User: How does a binder cover a site where greasy side chains lie among charged ones and backbone groups that need hydrogen-bond partners? The target is the bacterial response regulator Rcp1, and the binder is a 74-residue minibinder.

Target: MPNSKRPIVILIADDDAEDRMLIHEALDESRLKNQIQFVENGEELMDYLHNRGKYSKREEYPTPGLILLDLNMPKKDGREALKEIKSDDHLRLIPIVVLTTSKAEEDILRTYDLGVSSFITKPVTFSALVDVMKTLSKYWFEIVELPPTQ

Starting binder: ELRYRQFFLPVDENRLLAIVVVYLNGRAVVRLVLFELEDGVLFLEREEELPGAENMSFDEAVKEGIRRAKEEYQ

The predicted pose of the binder on its target:
């Protein structure tokens, strides 16, 4: 079968209304033209991903190809949501980038074993998404330096 | 028990590979997800599940994902 590429939906989970507004404005002003969906907390995130409640119509709320996740959300902790996503046979394939407020926060989060290796400092912009594409060499060094398995 | 790890590998100026490794209930899954940025749109260009990973330990699956990614995309 020929490979047929498709534009992805980007799902952004962030509880702060001002952050969401700034992200929306930044993406509108940037060259990034992908469909962007927002959820406000961990419960809505899981409802979106499972097409529950107000997210039941898949044509209106498509499965995302990339999730940008703020770990500090009400109702369901972002770390709890991350574990649920990775435990699900259908959702665990979706790459996740963690949103942070600063480089210092990013450094702290890297010391926790969260299973993800990419962070974007808010606000989210087209250049920030491009930077994800370009900055992963740091994590590549970490991968290469892991001890051999027995 | 659930273990997982995710890495990104820049392939070139416009393509990014995600390596997703999940280990649950004694079975590993390793997937390579290739994103391409073209004209301001991020596409899913290709997704591949690595054969033979299900019998690996978590650490073996991580190393295999990295090895395959380097082989195919570097």
């Amino acid at each position: 079968m020929p490979n047929s590429k498709r534009p992805i939906v980007i799902l952004i989970a962030d509880d702060d209304a001002e952050d969401r507004m700034l992200i929306h404005e930044a993406l509108d002003e940037s060259r990034l033209k992908n469909q962007i969906q927002f959820v406000e907390n961990g419960e809505e995130l899981m409802d979106y991903l499972h097409n529950r409640g107000k997210y039941s119509k898949r044509e209106e709320y498509p499965t995302p190809g990339l999730i940008l996740l703020d770990l500090n959300m009400p109702k369901k902790d972002g770390r709890e949501a991350l574990k649920e996503i990775k435990s699900d046979d259908h959702l665990r394939l979706i790459p996740i980038v963690v949103l942070t407020t600063s480089k210092a926060e990013e450094d702290i989060l890297r010391t926790y074993d969260l299973g993800v290796s990419s962070f974007i400092t808010k606000p989210v912009t087209f250049s920030a998404l491009v930077d994800v594409m370009k900055t992963l060499s740091k994590y590549w060094f970490e991968i290469v330096e892991l001890p051999p398995t027995q | 028990e659930l273990r997982y790890r995710q890495f990104f590998l820049p392939v070139d100026e416009n393509r990014l590979l995600a390596i997703v490794v999940v280990y649950l209930n004694g079975r590993a899954v390793v997937r390579l997800v290739l994103f391409e940025l073209e004209d301001g749109v991020l596409f899913l260009e290709r997704e591949e599940e690595l054969p033979g990973a299900e019998n690996m330990s978590f650490d073996e699956a991580v190393k295999e994902g990295i090895r395959r990614a380097k082989e195919e995309y570097q």

Advisor: This one uses four strands, offering both side chains and backbone. All structures and binding effects here are computed, not measured. Each trial mutates the parent sequence, meaning the best binder so far.

User: How does binding shift, if at all, with Q74F?

Advisor: It shifts upward in the prediction, and Q74F joins the parent sequence. Neither residue at this terminal loop position touches the target steadily, so direct contacts don't explain the gain. Elsewhere, binder F8 reaches target L66.

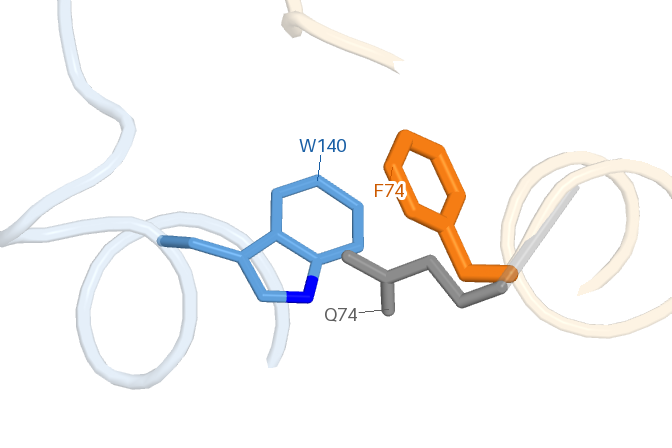
Q74F near target W140, with the old side chain gray, the new one orange and target residues blue. Dashes in these pictures mark polar contacts in a single prediction; the discussion ignores those that don't recur across predictions.

User: Would you expect L42I+F43S to loosen the hold?

Advisor: No, the predicted hold tightens, and both mutations carry forward. In strand 4, I42 keeps the backbone hydrogen bonds to target I8 and N34 and adds hydrophobic contact with L32 and F126. Binder S43 gives up target R6 and P7 but keeps K5. Better nonpolar packing may outweigh that loss, though neither mutation is tested alone.

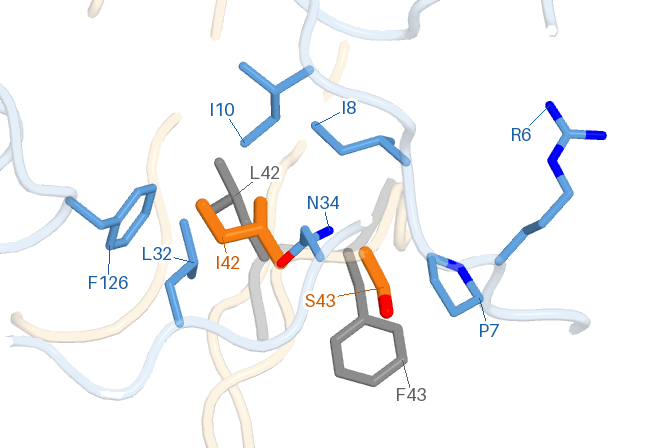
L42I+F43S with target R6, P7, I8, L32 and F126.

User: Tell me if V33K compromises binding.

Advisor: Yes, predicted binding suffers badly. The strand 3 lysine keeps valine's contact with target P95 and hydrogen-bonds to the L93 backbone, but binder Y4 loses target L82 and L114. A charge on this nonpolar patch is probably costly.

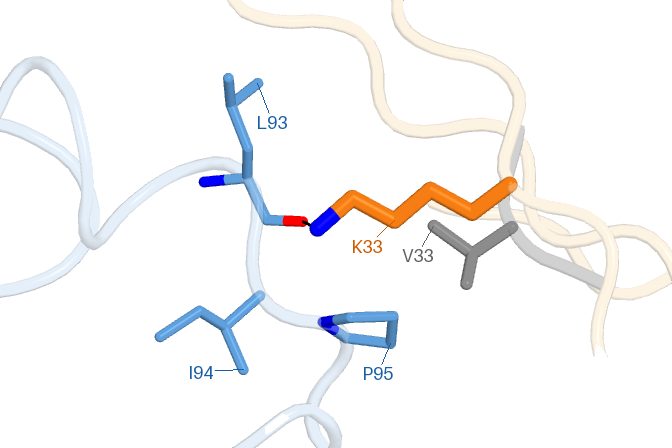
V33K with target L93, I94 and P95.

User: Which way does Y4F+L24Y move binding?

Advisor: Downward, by prediction. In strand 1, F4 still lies against target L82, K86, L114 and G115, but lacks the hydroxyl that bonds to the L114 backbone. In strand 2, Y24 meets target S87 as leucine does. Either mutation could be responsible.

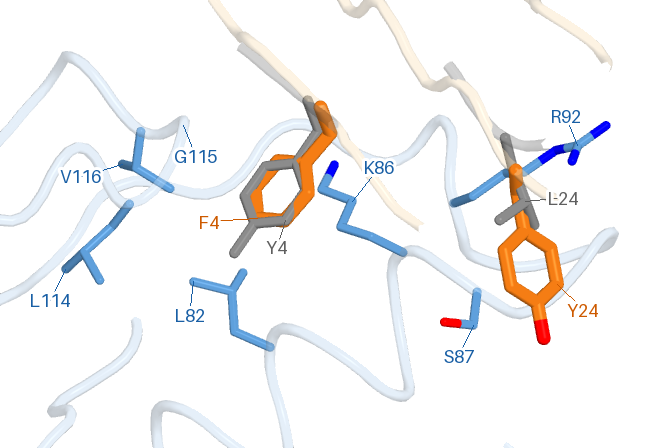
Y4F+L24Y with target L82, K86, S87 and L114.

User: Would F8Y weaken the grip?

Advisor: Yes, the modelled grip weakens. Binder F8, in strand 1, nestles among target L66, P95, I96, V97, S118 and M133. Tyrosine bonds to the I96 backbone but loses L66 and M133, suggesting that a hydroxyl suits this largely hydrophobic pocket poorly.

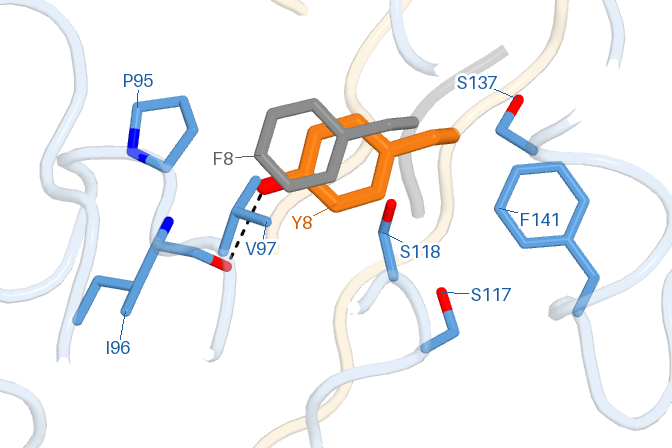
F8Y with target P95, I96, V97 and S118.

User: Does F8W impair binding?

Advisor: Yes, it is predicted to. Tryptophan keeps most pocket contacts and hydrogen-bonds to target S118, but loses I96, while binder Y4 separates from target L82 and L114. The larger ring may displace the strand.

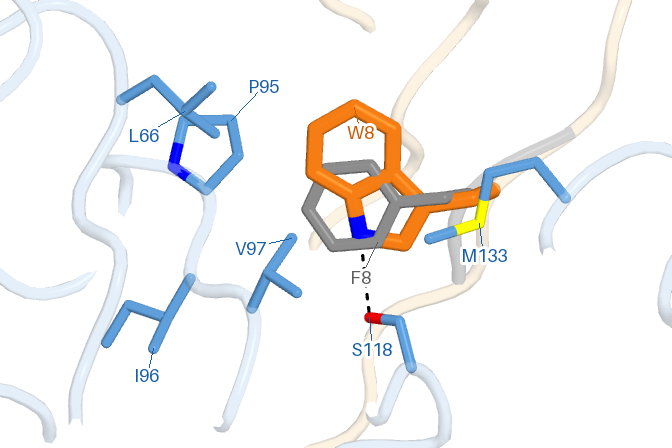
F8W with target L66, V97, S118 and M133.

User: How does binding respond to Q6I+F7M?

Advisor: Predicted binding falls sharply. In strand 1, the Q6 side chain hydrogen-bonds to target K86 and the I96 backbone, which isoleucine cannot do. Binder F7 rests on target W140, whereas M7 only grazes S117. Both losses may matter.

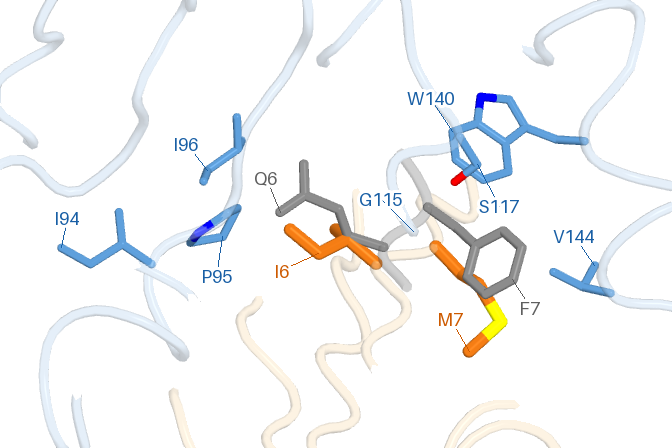
Q6I+F7M with target P95, I96, S117 and W140.

User: Should Y4H loosen the hold?

Advisor: Yes, greatly, in the model. Histidine bonds to the backbone of target R92 and G115 but abandons L82 and L114, and binder Q6 loses its bond to target K86. New polar contacts apparently cannot replace a larger ring covering those leucines.

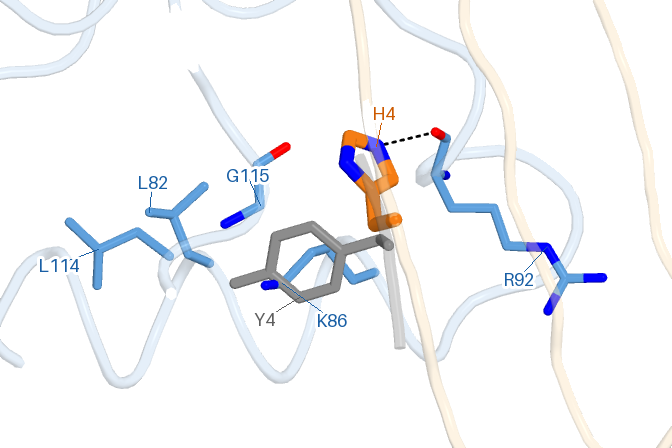
Y4H with target L82, R92, L114 and G115.

User: Tell me whether R5S harms binding.

Advisor: No, predicted binding is about the same, and the parent sequence stays. In strand 1, arginine leans on target G115 while serine merely brushes it, so that contact seems to contribute little.

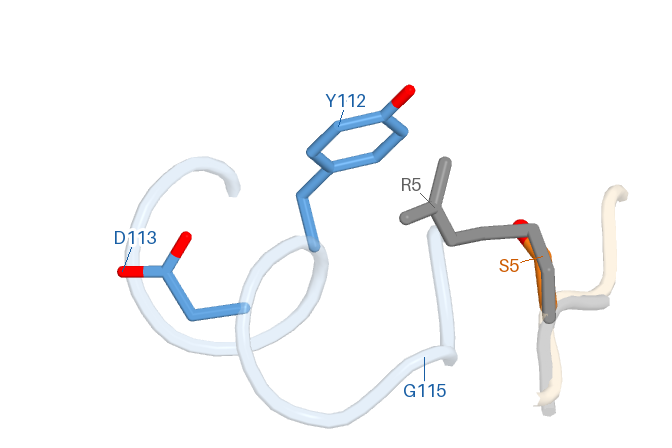
R5S with target Y112, D113 and G115.

User: What shift, if any, comes with E36D+E45G?

Advisor: A large predicted drop. In strand 3, D36 preserves the salt bridge to target K5, but G45 in strand 4 hardly reaches that lysine, which E45 lies against. Glycine's flexibility may also unsettle the sheet, though the pair hides each mutation's share.

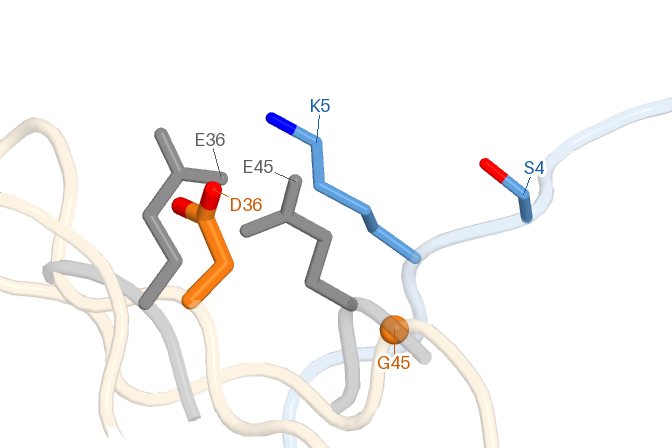
E36D+E45G with target S4 and K5.

User: Would you expect Q6W+G40F to slacken the grip?

Advisor: Yes, the computed grip is far weaker. Binder W6 touches target P95 but forfeits hydrogen bonds to K86, I96 and G115. In a binder loop, F40 adds contact with target R31 and F126. The added bulk seems a poor trade for the polar network.

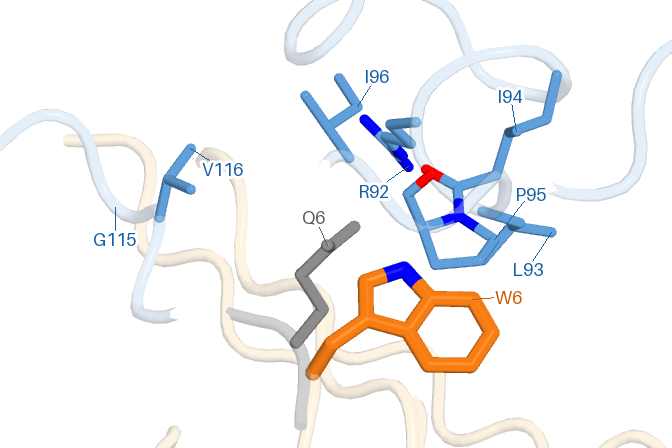
Q6W with target P95, I96, G115 and V116.

User: Is binding compromised by R5K?

Advisor: No, it is essentially intact in the prediction, and the parent sequence keeps R5. Lysine only skims target G115 and Q150. As with serine, reduced contact with G115 appears tolerable.

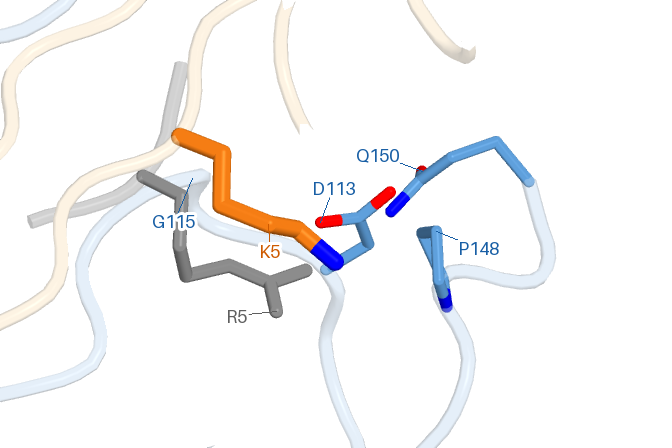
R5K with target D113, G115 and Q150.

User: Where does Y4F+A18V take binding?

Advisor: Upward, as modelled, and both mutations enter the parent sequence. Binder F4 again keeps the ring's packing without the bond to target L114. In strand 2, V18 meets target P95 as alanine does, perhaps filling the space better. A18V is not tested alone, but the tyrosine hydroxyl looks dispensable here.

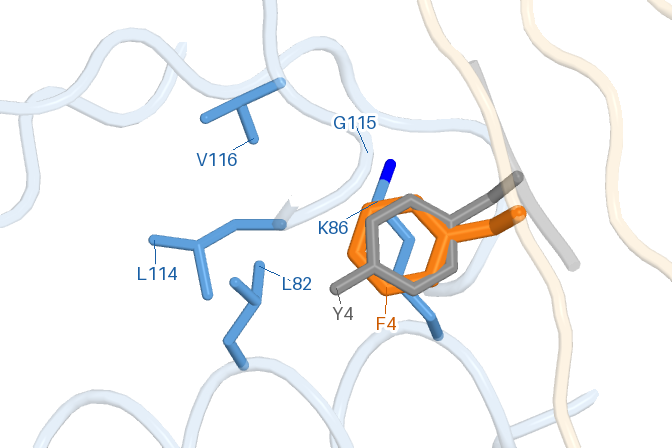
Y4F with target L82, K86, L114 and G115.

User: Does V22A+L24Y loosen the hold?

Advisor: Yes, the predicted hold loosens. Shortening V22 in strand 2 keeps target R92 but loses K86, while binder Y24 still meets target S87. L24Y now appears in two weaker pairs, which casts suspicion on it without proving it responsible.

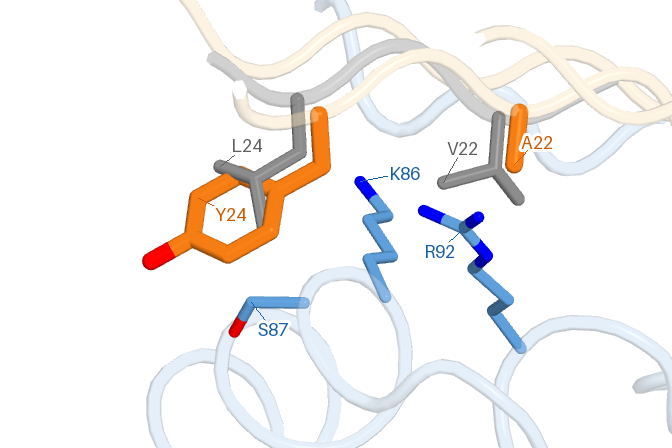
V22A+L24Y with target K86, S87 and R92.

User: Tell me if V20T undermines binding.

Advisor: Yes, severely, according to the prediction. Both residues touch target L93 from strand 2, and their shapes are similar, so the likely cost is a hydroxyl placed against leucine. Binder Q6 also loses its bond to target K86.

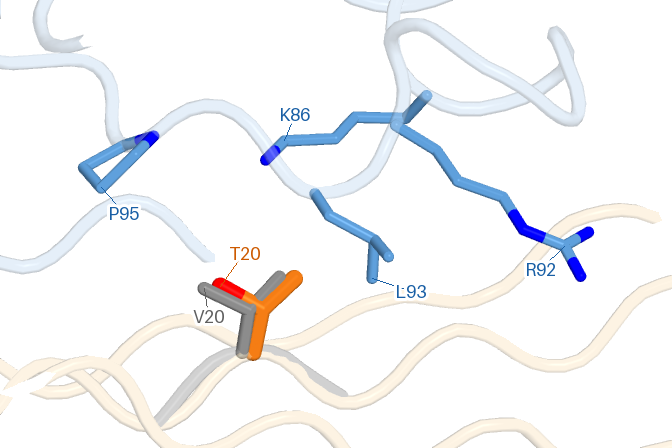
V20T with target K86, R92, L93 and P95.

User: How does binding change with R5S+F8L?

Advisor: It drops steeply in the model. Binder S5 loses the salt bridge that R5 makes with target D113 in this parent sequence. Binder L8 keeps target S118 but loses V97 and V132. Since R5S alone is neutral in an earlier parent sequence, an underfilled pocket is the likelier cause.

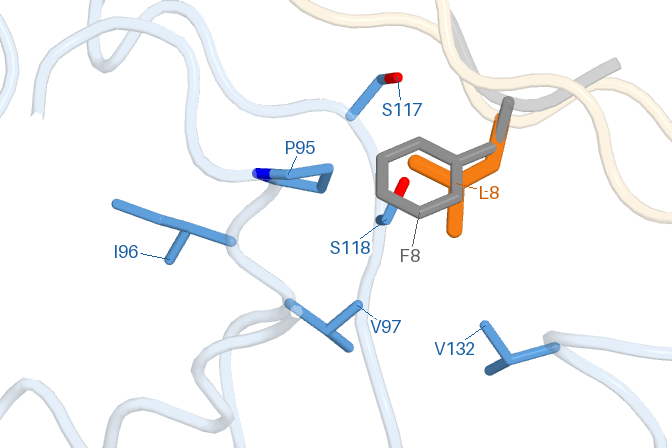
F8L with target V97, S118 and V132.

User: Would V29K+V41Y weaken the hold?

Advisor: Yes, it is expected to. In strand 3, K29 keeps target L93 but loses R92, possibly through charge repulsion. In strand 4, Y41 touches target P7 and K33 just as valine does. Their effects can't be separated.

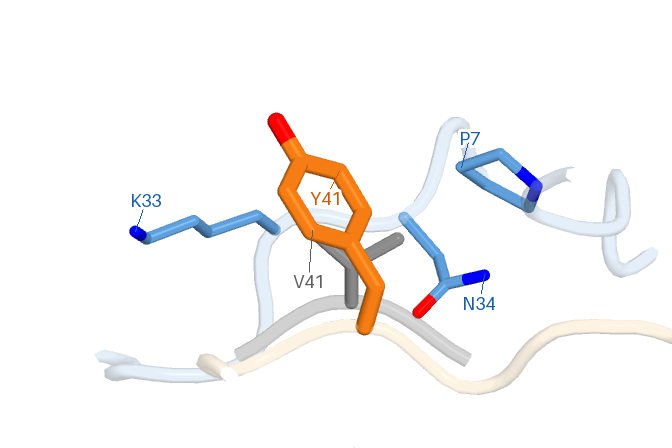
V41Y with target P7, K33 and N34.

User: Does F4M+L24V compromise binding?

Advisor: Yes, predicted binding is much weaker. Binder M4 keeps target K86 and G115 but loses L82 and L114, and binder V24 withdraws from target S87. The uncovered leucines echo Y4H, although L24V may contribute.

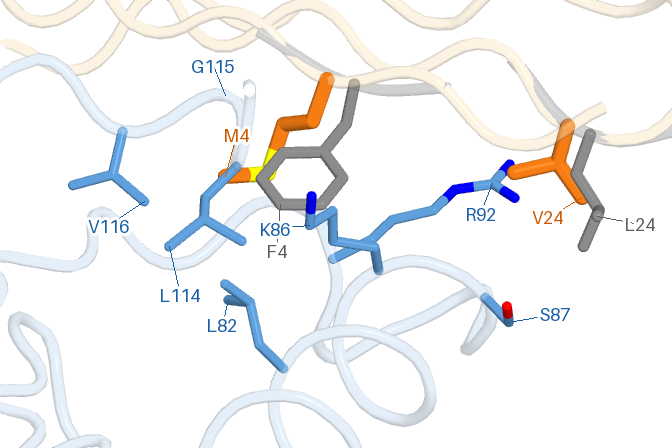
F4M+L24V with target L82, K86, S87 and L114.

User: Which design comes out best overall?

Advisor: The one carrying Y4F+A18V+L42I+F43S+Q74F. It is predicted to bind far better than the starting binder, with a confidently modelled interface.

Final binder: ELRFRQFFLPVDENRLLVIVVVYLNGRAVVRLVLFELEDGVISLEREEELPGAENMSFDEAVKEGIRRAKEEYF

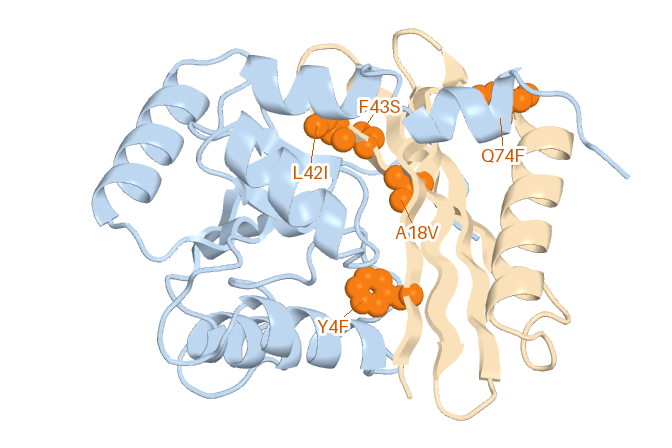
The final complex, with the target pale blue, the binder pale orange and side chains that differ from the start as orange spheres.

User: What does this target want from a binder?

Advisor: The predictions favor a first strand with a six-membered aromatic ring at position 4 over target L82 and L114, glutamine at 6 bonding to target K86 and the I96 backbone, and phenylalanine at 8 against target V97. Binder position 5 tolerates serine or lysine.

They also favor nonpolar side chains at binder positions 18, 20 and 33, around target L93 and P95. In strand 4, they favor backbone pairing with target R6 and I8, with binder I42, alongside S43, against target I8 and L32.

They disfavor polarity at binder position 20, charge at 33, histidine at 4, and tyrosine, tryptophan or probably leucine at 8. Paired mutations caution, less firmly, against replacing binder Q6 or L24, or putting glycine at 45. An added hydrogen bond repeatedly fails to improve predicted binding when hydrophobic packing is lost with it.